# A helical minibinder against a DUF1858 domain

The starting design is a 68-residue minibinder that lays two helices against its target, a DUF1858 domain-containing protein from Chloroflexota.

Target sequence: MKDEIVAHSLPTSDMTVAEVLEYWPETVSVFQDFKTACVGCVMAPFDTMSDVARIYQLELSEIIEALHRAVKMADQDGGPATD

Starting design: SDDKLKKIMKALVPKFKKYAIKEIKKELAKSGDDDDLDDDVIDAEADKILEELTPHTRYHAEKELEKQ

Computed backbone of the complex, before any changes:
Amino acid sequence: MKDEIVAHSLPTSDMTVAEVLEYWPETVSVFQDFKTACVGCVMAPFDTMSDVARIYQLELSEIIEALHRAVKMADQDGGPATD
Amino acid sequence: SDDKLKKIMKALVPKFKKYAIKEIKKELAKSGDDDDLDDDVIDAEADKILEELTPHTRYHAEKELEKQ
Repeated sequence: MKDEIVAHSLPTSDMTVAEVLEYWPETVSVFQDFKTACVGCVMAPFDTMSDVARIYQLELSEIIEALHRAVKMADQDGGPATD
Repeated sequence: SDDKLKKIMKALVPKFKKYAIKEIKKELAKSGDDDDLDDDVIDAEADKILEELTPHTRYHAEKELEKQ
């Protein structure tokens, strides 16, 4: 049960595209930048980030770092800061 | 062999097709075309999407084959 609803602090390579976008909608621009077009993609619930890198012949570390950067920038803007 | 891989791919297609149909219906609902949902049209569109996704289906079938 908790494993299915675990709150993730940052995207990981084992997460599916659908999970990443569900938890961090701000990451949609990362997928667009890498031209994977996985937003609304039928395979989003089946492809992990590792799968995406293999299928599209991309560097997994680059994608993961971009996801982390987008999440951290969103946290700074939406964190405990004033309005 | 190729026969095992094709068998696994054939088993995966219905799974992915169900999701493709679900996604097509979601997109139609967002555009306001809910009343015009024709199952034959949706089914044909899902088949078209699955053809474009053959590299994904093969990739997952190869992973499944390695488990056997």

On the binder's first helix, Lys15, Phe16, Tyr19 and Ala20 cover a hydrophobic patch made of target Val42, Met43, Pro45 and Phe46. Leu53 joins them from the second helix. Further along, binder His56 and His60 hydrogen-bond to target Asp47, while binder Tyr59 and Lys63 engage target Asp51.

All structures here, and all verdicts on whether binding rises, falls or holds, come from computation rather than measurement. Edits are numbered on the binder, and each design is compared with the parent sequence, the best one up to that point.

## The central histidine and the hydrophobic patch

Should His56→Tyr be avoided?

Result: Yes, predicted binding drops sharply. His56 nestles among target Met43, Ile55 and Tyr56 while hydrogen-bonding to Asp47. The variant cannot be placed reliably, perhaps because tyrosine is too long to fit there and keep that bond.

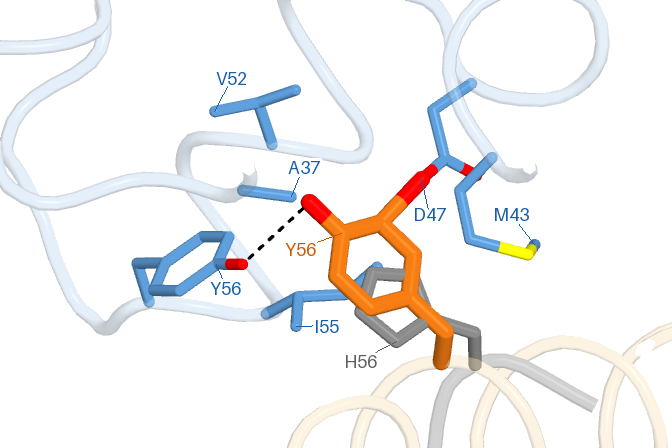
His56→Tyr near target Met43, Asp47, Ile55 and Tyr56, with the old side chain gray, the new one orange and target residues blue. Here and below, any dashes link polar atoms that lie close in one sampled model; only those that persist from model to model count as bonds in the text.

Where does the Phe16→Leu/Glu23→Asp design land relative to the parent sequence?

Result: Below it in predicted binding, with no dependable bound structure. Leucine removes the ring that meets target Met43 and Phe46, and aspartate shortens a side chain that only grazes Val42. Either could contribute.

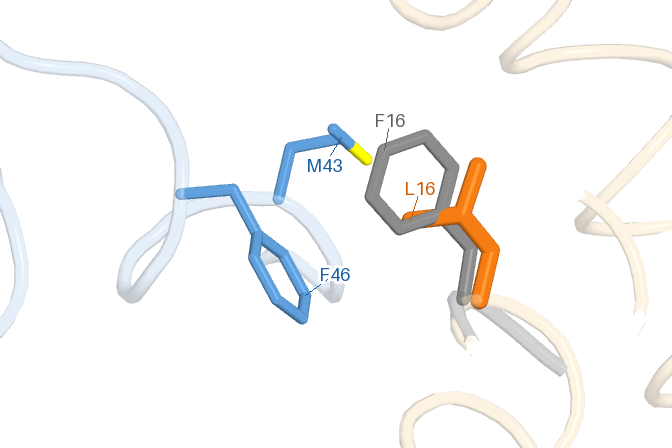
Phe16→Leu beside target Met43 and Phe46, with the variant overlaid on the earlier design's pose.

What would you expect Phe16→His/Ala20→Gln/Leu53→Tyr to do to binding, if anything?

Result: Probably weaken it, and the modelled placement is uncertain. The original residues all touch the hydrophobic patch, at target Val42, Met43 or Phe46. Every replacement adds a polar group, which may be costly to bury.

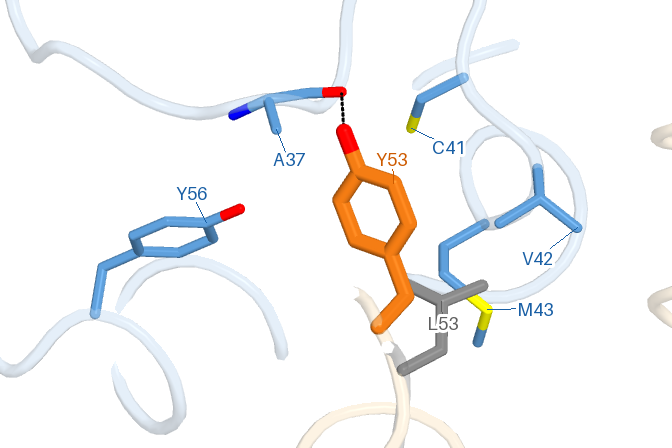
Leu53→Tyr near target Cys41, Val42 and Met43.

What happens to binding with Glu23→Leu?

Result: It is predicted to improve. Where glutamate only brushes target Val42, leucine rests against both Cys41 and Val42, plausibly extending the nonpolar interface without bringing a charge into it. This design becomes the parent sequence.

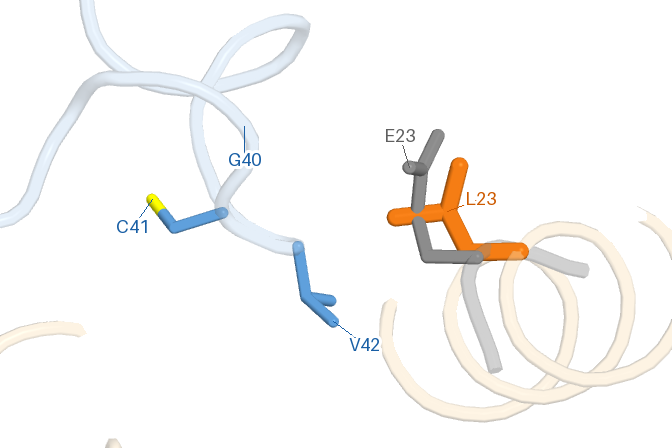
Glu23→Leu beside target Gly40, Cys41 and Val42.

Does Phe16→His/Lys63→Leu strengthen the binder's hold?

Result: No, computed binding gets weaker. Histidine still reaches target Met43 and Phe46, but offers them a more polar ring. Leucine gives up the salt bridge to target Asp51 and finds no lasting contact. The two effects cannot be separated here.

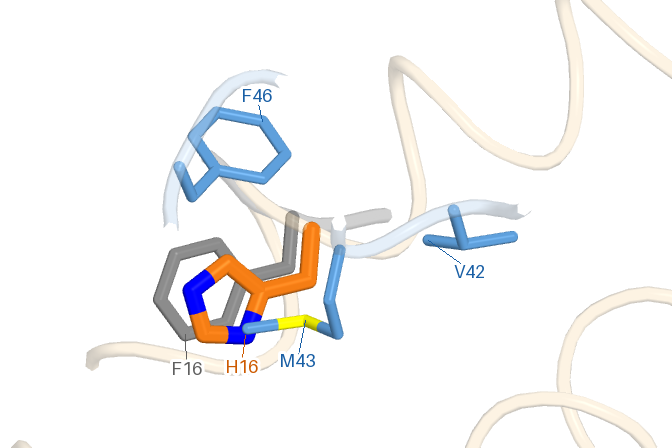
Phe16→His near target Val42, Met43 and Phe46.

## Around target Val42 and the Asp51–Arg54 edge

Should Leu23→Tyr/Ile49→Phe/Tyr59→Phe be avoided?

Result: Yes, binding is expected to drop. The new rings at 23 and 49 both touch target Val42, but binder Tyr19 loses contact with it, suggesting crowding. Phe59 still lies against target Asp51, Arg54 and Ile55, but lacks the hydroxyl that bonded to Asp51.

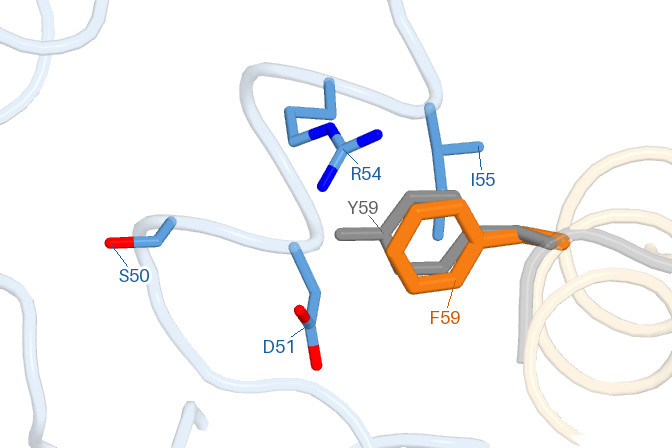
Tyr59→Phe beside target Asp51, Arg54 and Ile55.

How does Tyr19→Ile/Leu23→Trp/Lys63→His compare with the parent sequence?

Result: It falls far below in predicted binding, with no trustworthy pose. Possible causes are losing the ring that spans target Val42, Pro45 and Phe46, adding bulk beside Val42, and removing the lysine paired with Asp51.

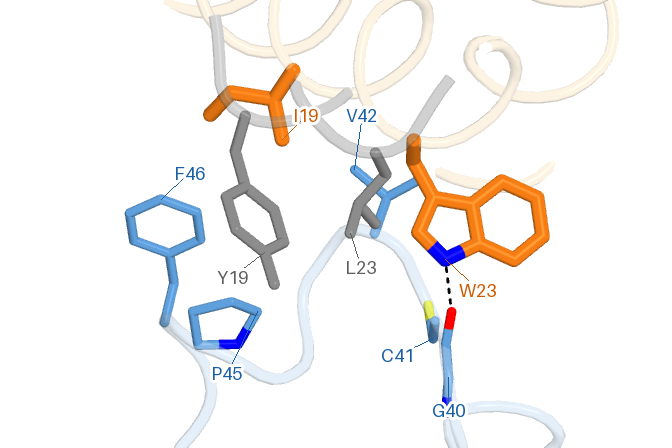
Tyr19→Ile/Leu23→Trp near target Cys41, Val42, Pro45 and Phe46.

What would you expect from Ala46→Gly/Leu53→Asn/Tyr59→Val?

Result: Probably much stronger binding. Val59 keeps contact with target Arg54 and Ile55 but leaves Asp51. Binder Lys63 now lies against Asp51, and binder Glu62 and Glu66 form salt bridges with Arg54. Asn53 retains target Met43, though both it and binder Ala20 lose Val42. Position 46 makes no lasting contact before or after.

Removing the large tyrosine may let the charged residues settle closer, but no edit is tested alone. All three enter the parent sequence.

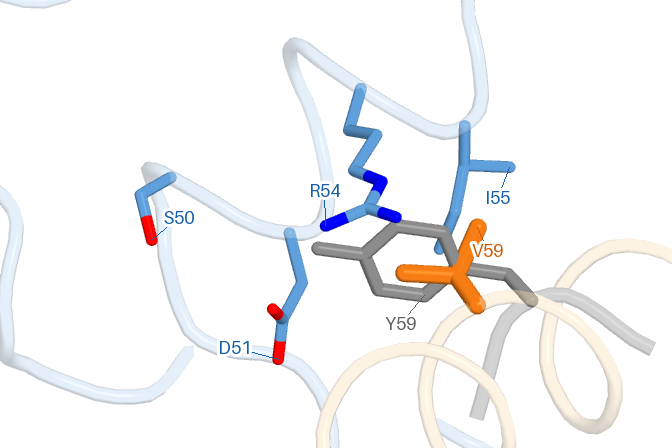
Tyr59→Val beside target Asp51, Arg54 and Ile55.

What happens if we go with Leu23→Glu/Val59→Asp?

Result: Modelled binding gets much weaker. Glu23 loses target Val42. Asp59 pairs with target Arg54 but sits near the like charge of Asp51, and the salt bridges from binder Glu62 and Glu66 disappear. Binder Lys63 also ends up near the positive Arg54. A new hydrogen bond from binder His56 to target Tyr56 evidently does not compensate.

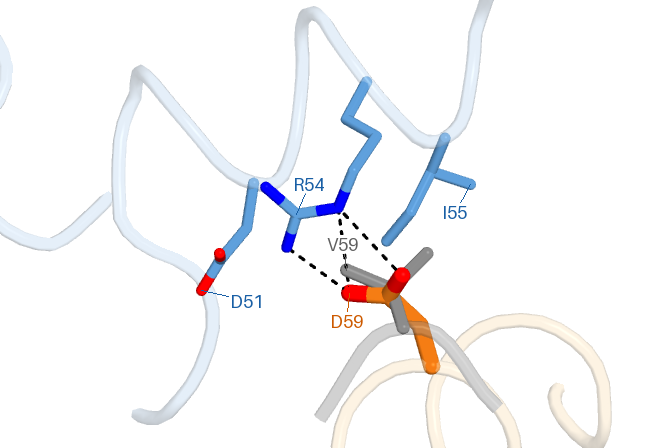
Val59→Asp among target Asp51, Arg54 and Ile55.

## The rim and beyond

Does Asp2→Ser/Thr57→Ile strengthen the binder's grip?

Result: Yes, according to the prediction. Neither position has a lasting target contact before or after, so contacts do not explain the gain. Isoleucine might stabilize the second helix. Both edits are carried into the parent sequence.

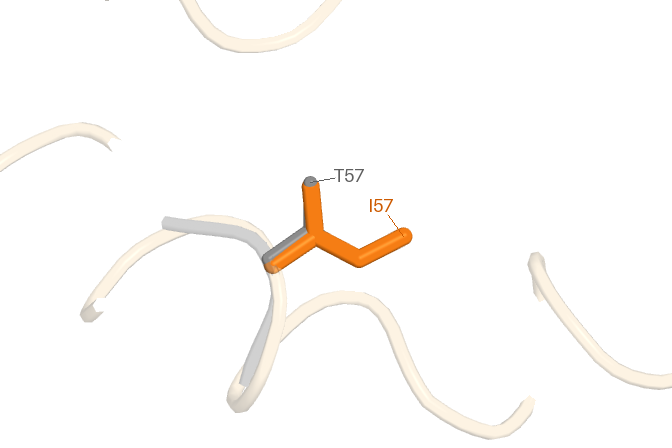
Thr57→Ile, with no target residue close enough to draw.

Should Asp38→Ser be avoided?

Result: Not necessarily; it is predicted to be neutral. This loop position stays clear of the target with either side chain. The parent sequence keeps Asp38.

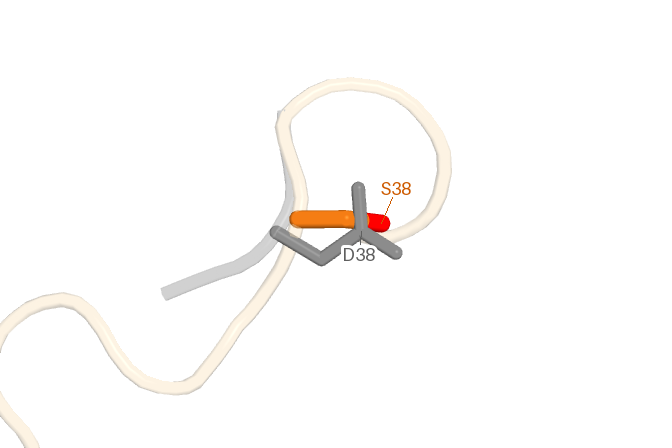
Asp38→Ser, with no target residue near enough to show.

Where does Asp38→Ser/Ile49→Glu/Pro55→Ile land against the parent sequence?

Result: Below it in computed binding. Since the loop edit is neutral alone, suspicion falls on the others. Glu49 still touches target Val42, but puts a charge against a nonpolar side chain. The new isoleucine at 55 meets target Ile55 more fully than proline does, though removing proline may alter the helix's shape.

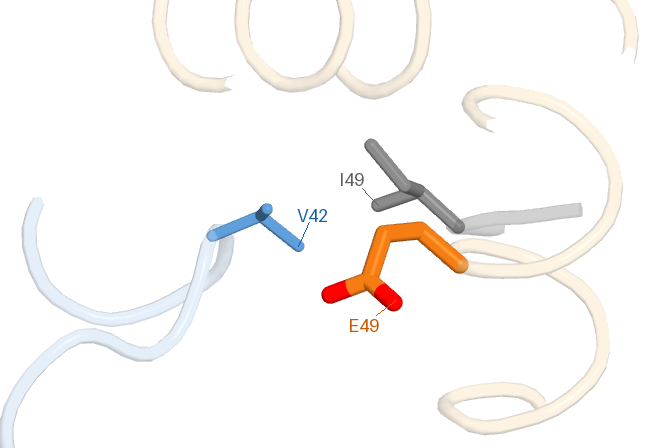
Ile49→Glu next to target Val42.

## The aromatic cluster and target Asp47

What would you expect Tyr19→Arg/Val59→Ile/Glu66→Val to do?

Result: Probably weaken binding greatly. Arg19 keeps contact with target Val42, Pro45 and Phe46 and adds a hydrogen bond to the Val42 backbone. Ile59 also reaches target Asp51. However, Val66 forfeits the salt bridge to target Arg54, and arginine brings charge onto the hydrophobic patch. These costs may outweigh the added contacts.

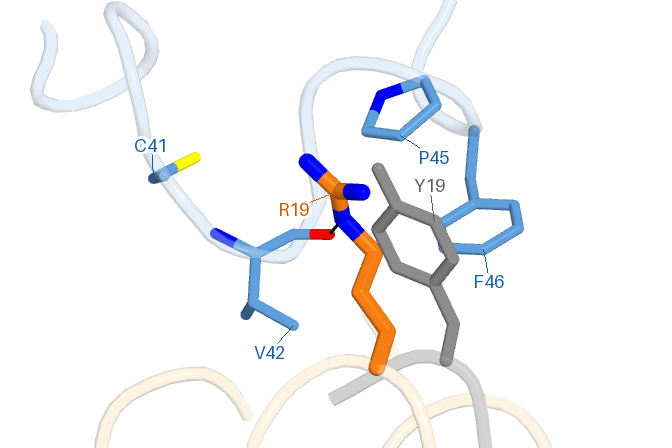
Tyr19→Arg near target Val42, Pro45 and Phe46.

What happens to binding with Phe16→Leu alone?

Result: It gets much weaker in the prediction. Leucine holds neither target Met43 nor Phe46. Binder Tyr19 also loses target Pro45, and binder Leu23 loses Val42. The phenyl ring therefore seems to seat the whole first helix, which a smaller hydrophobic group fails to do.

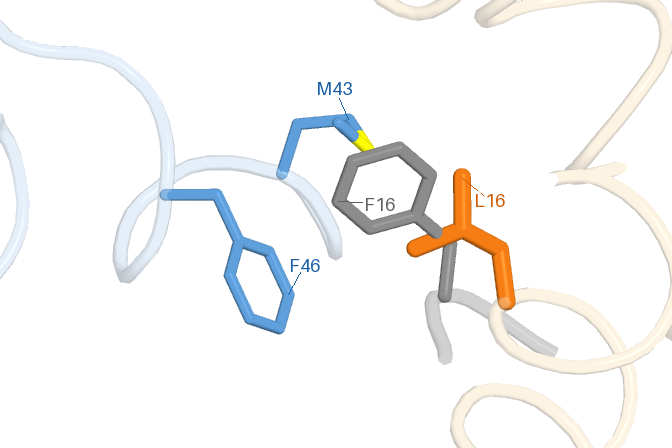
Phe16→Leu beside target Met43 and Phe46.

Does Ile49→Leu/His60→Asp/Glu62→Arg tighten the binder's hold?

Result: No, predicted binding is far weaker, and no reliable complex emerges. His60 touches target Phe46 and bonds to Asp47, while Glu62 pairs with target Arg54. Swapping these would bring like charges together at both sites, a likelier cause than the mild edit beside target Val42.

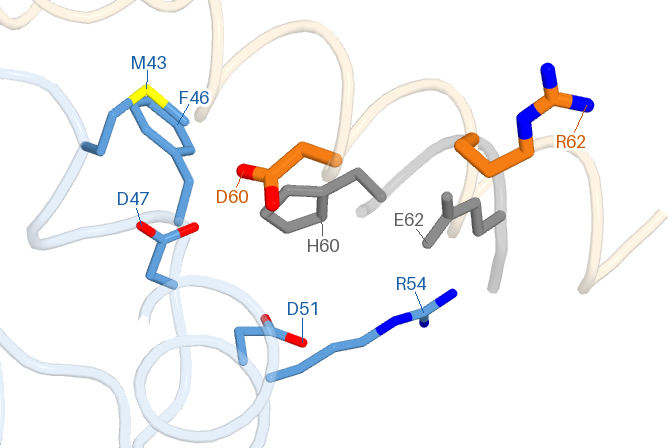
His60→Asp/Glu62→Arg near target Phe46, Asp47, Asp51 and Arg54.

Should Phe16→Tyr/Tyr19→Met/His60→Lys be avoided?

Result: Yes, computed binding drops steeply. Lys60 forms salt bridges with target Asp47 and Asp51 and bonds to the Phe46 backbone, and binder Lys63 gains a hydrogen bond to target Ser50. Yet Tyr16 and Met19 touch only Phe46. Binder Leu23 slips from target Val42 to Pro45, and binder His56 loses target Tyr56. The new polar contacts apparently cannot offset the disrupted hydrophobic fit.

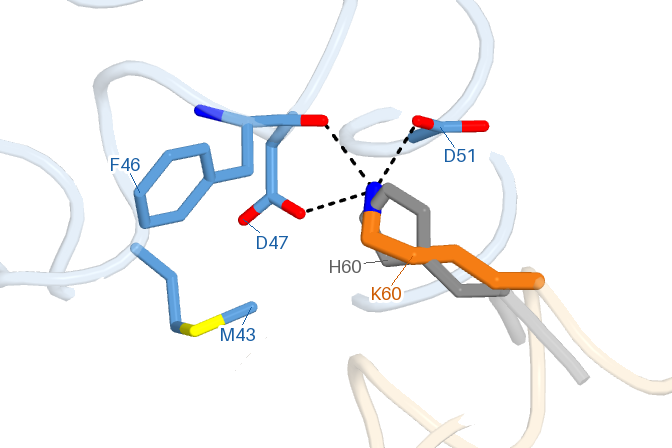
His60→Lys near target Phe46, Asp47 and Asp51.

Where does His56→Arg/Glu62→Asp stand relative to the parent sequence?

Result: Far below it in predicted binding, with its placement unresolved. Arginine could complement target Asp47 in charge, but like tyrosine it may be too long for the histidine's niche. Aspartate at 62 may also fall short of target Arg54.

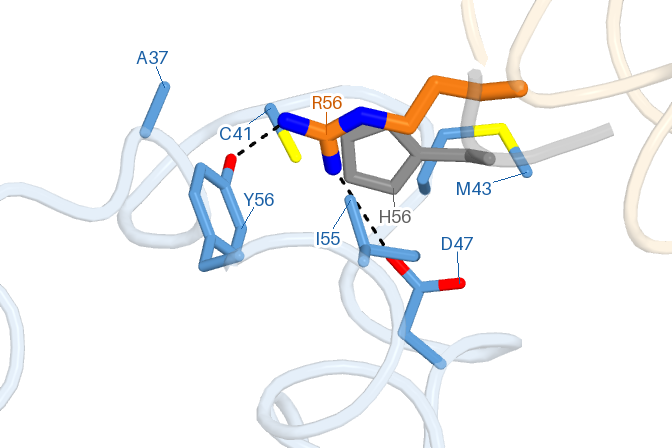
His56→Arg near target Met43, Asp47, Ile55 and Tyr56.

## The whole interface

The best design overall carries Asp2→Ser/Glu23→Leu/Ala46→Gly/Leu53→Asn/Thr57→Ile/Tyr59→Val. It is predicted to bind far better than the starting design, with a confidently modelled interface.

Final design: SSDKLKKIMKALVPKFKKYAIKLIKKELAKSGDDDDLDDDVIDAEGDKILEENTPHIRVHAEKELEKQ

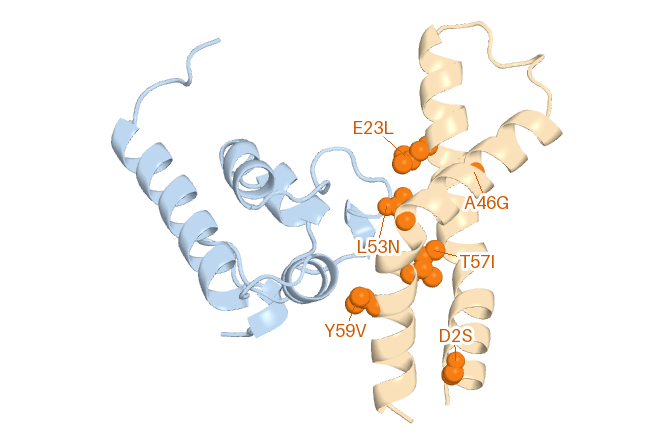
The final complex, with the target pale blue, the binder pale orange and side chains that differ from the start as orange spheres.

The predictions favor nonpolar cover for target Val42, Met43, Pro45 and Phe46. That means phenylalanine at binder position 16 and leucine at 23, both supported by single edits, with Tyr19 and Ile49 alongside. Lys15 and Asn53 also touch this patch.

At target Asp47, they favor compact hydrogen-bonding rings, binder His56 and His60, with the clearer evidence for His56. At the charged edge, the best design has a small hydrophobic residue, Val59, against target Arg54 and Ile55. Binder Lys63 pairs with Asp51, and Glu62 and Glu66 pair with Arg54.

The predictions argue against replacing Phe16 or enlarging His56. Less directly, from combined edits, they also discourage bulky rings or charges at 23 and 49, acids at 59 or 60, and giving up the salt bridges to target Asp51 and Arg54.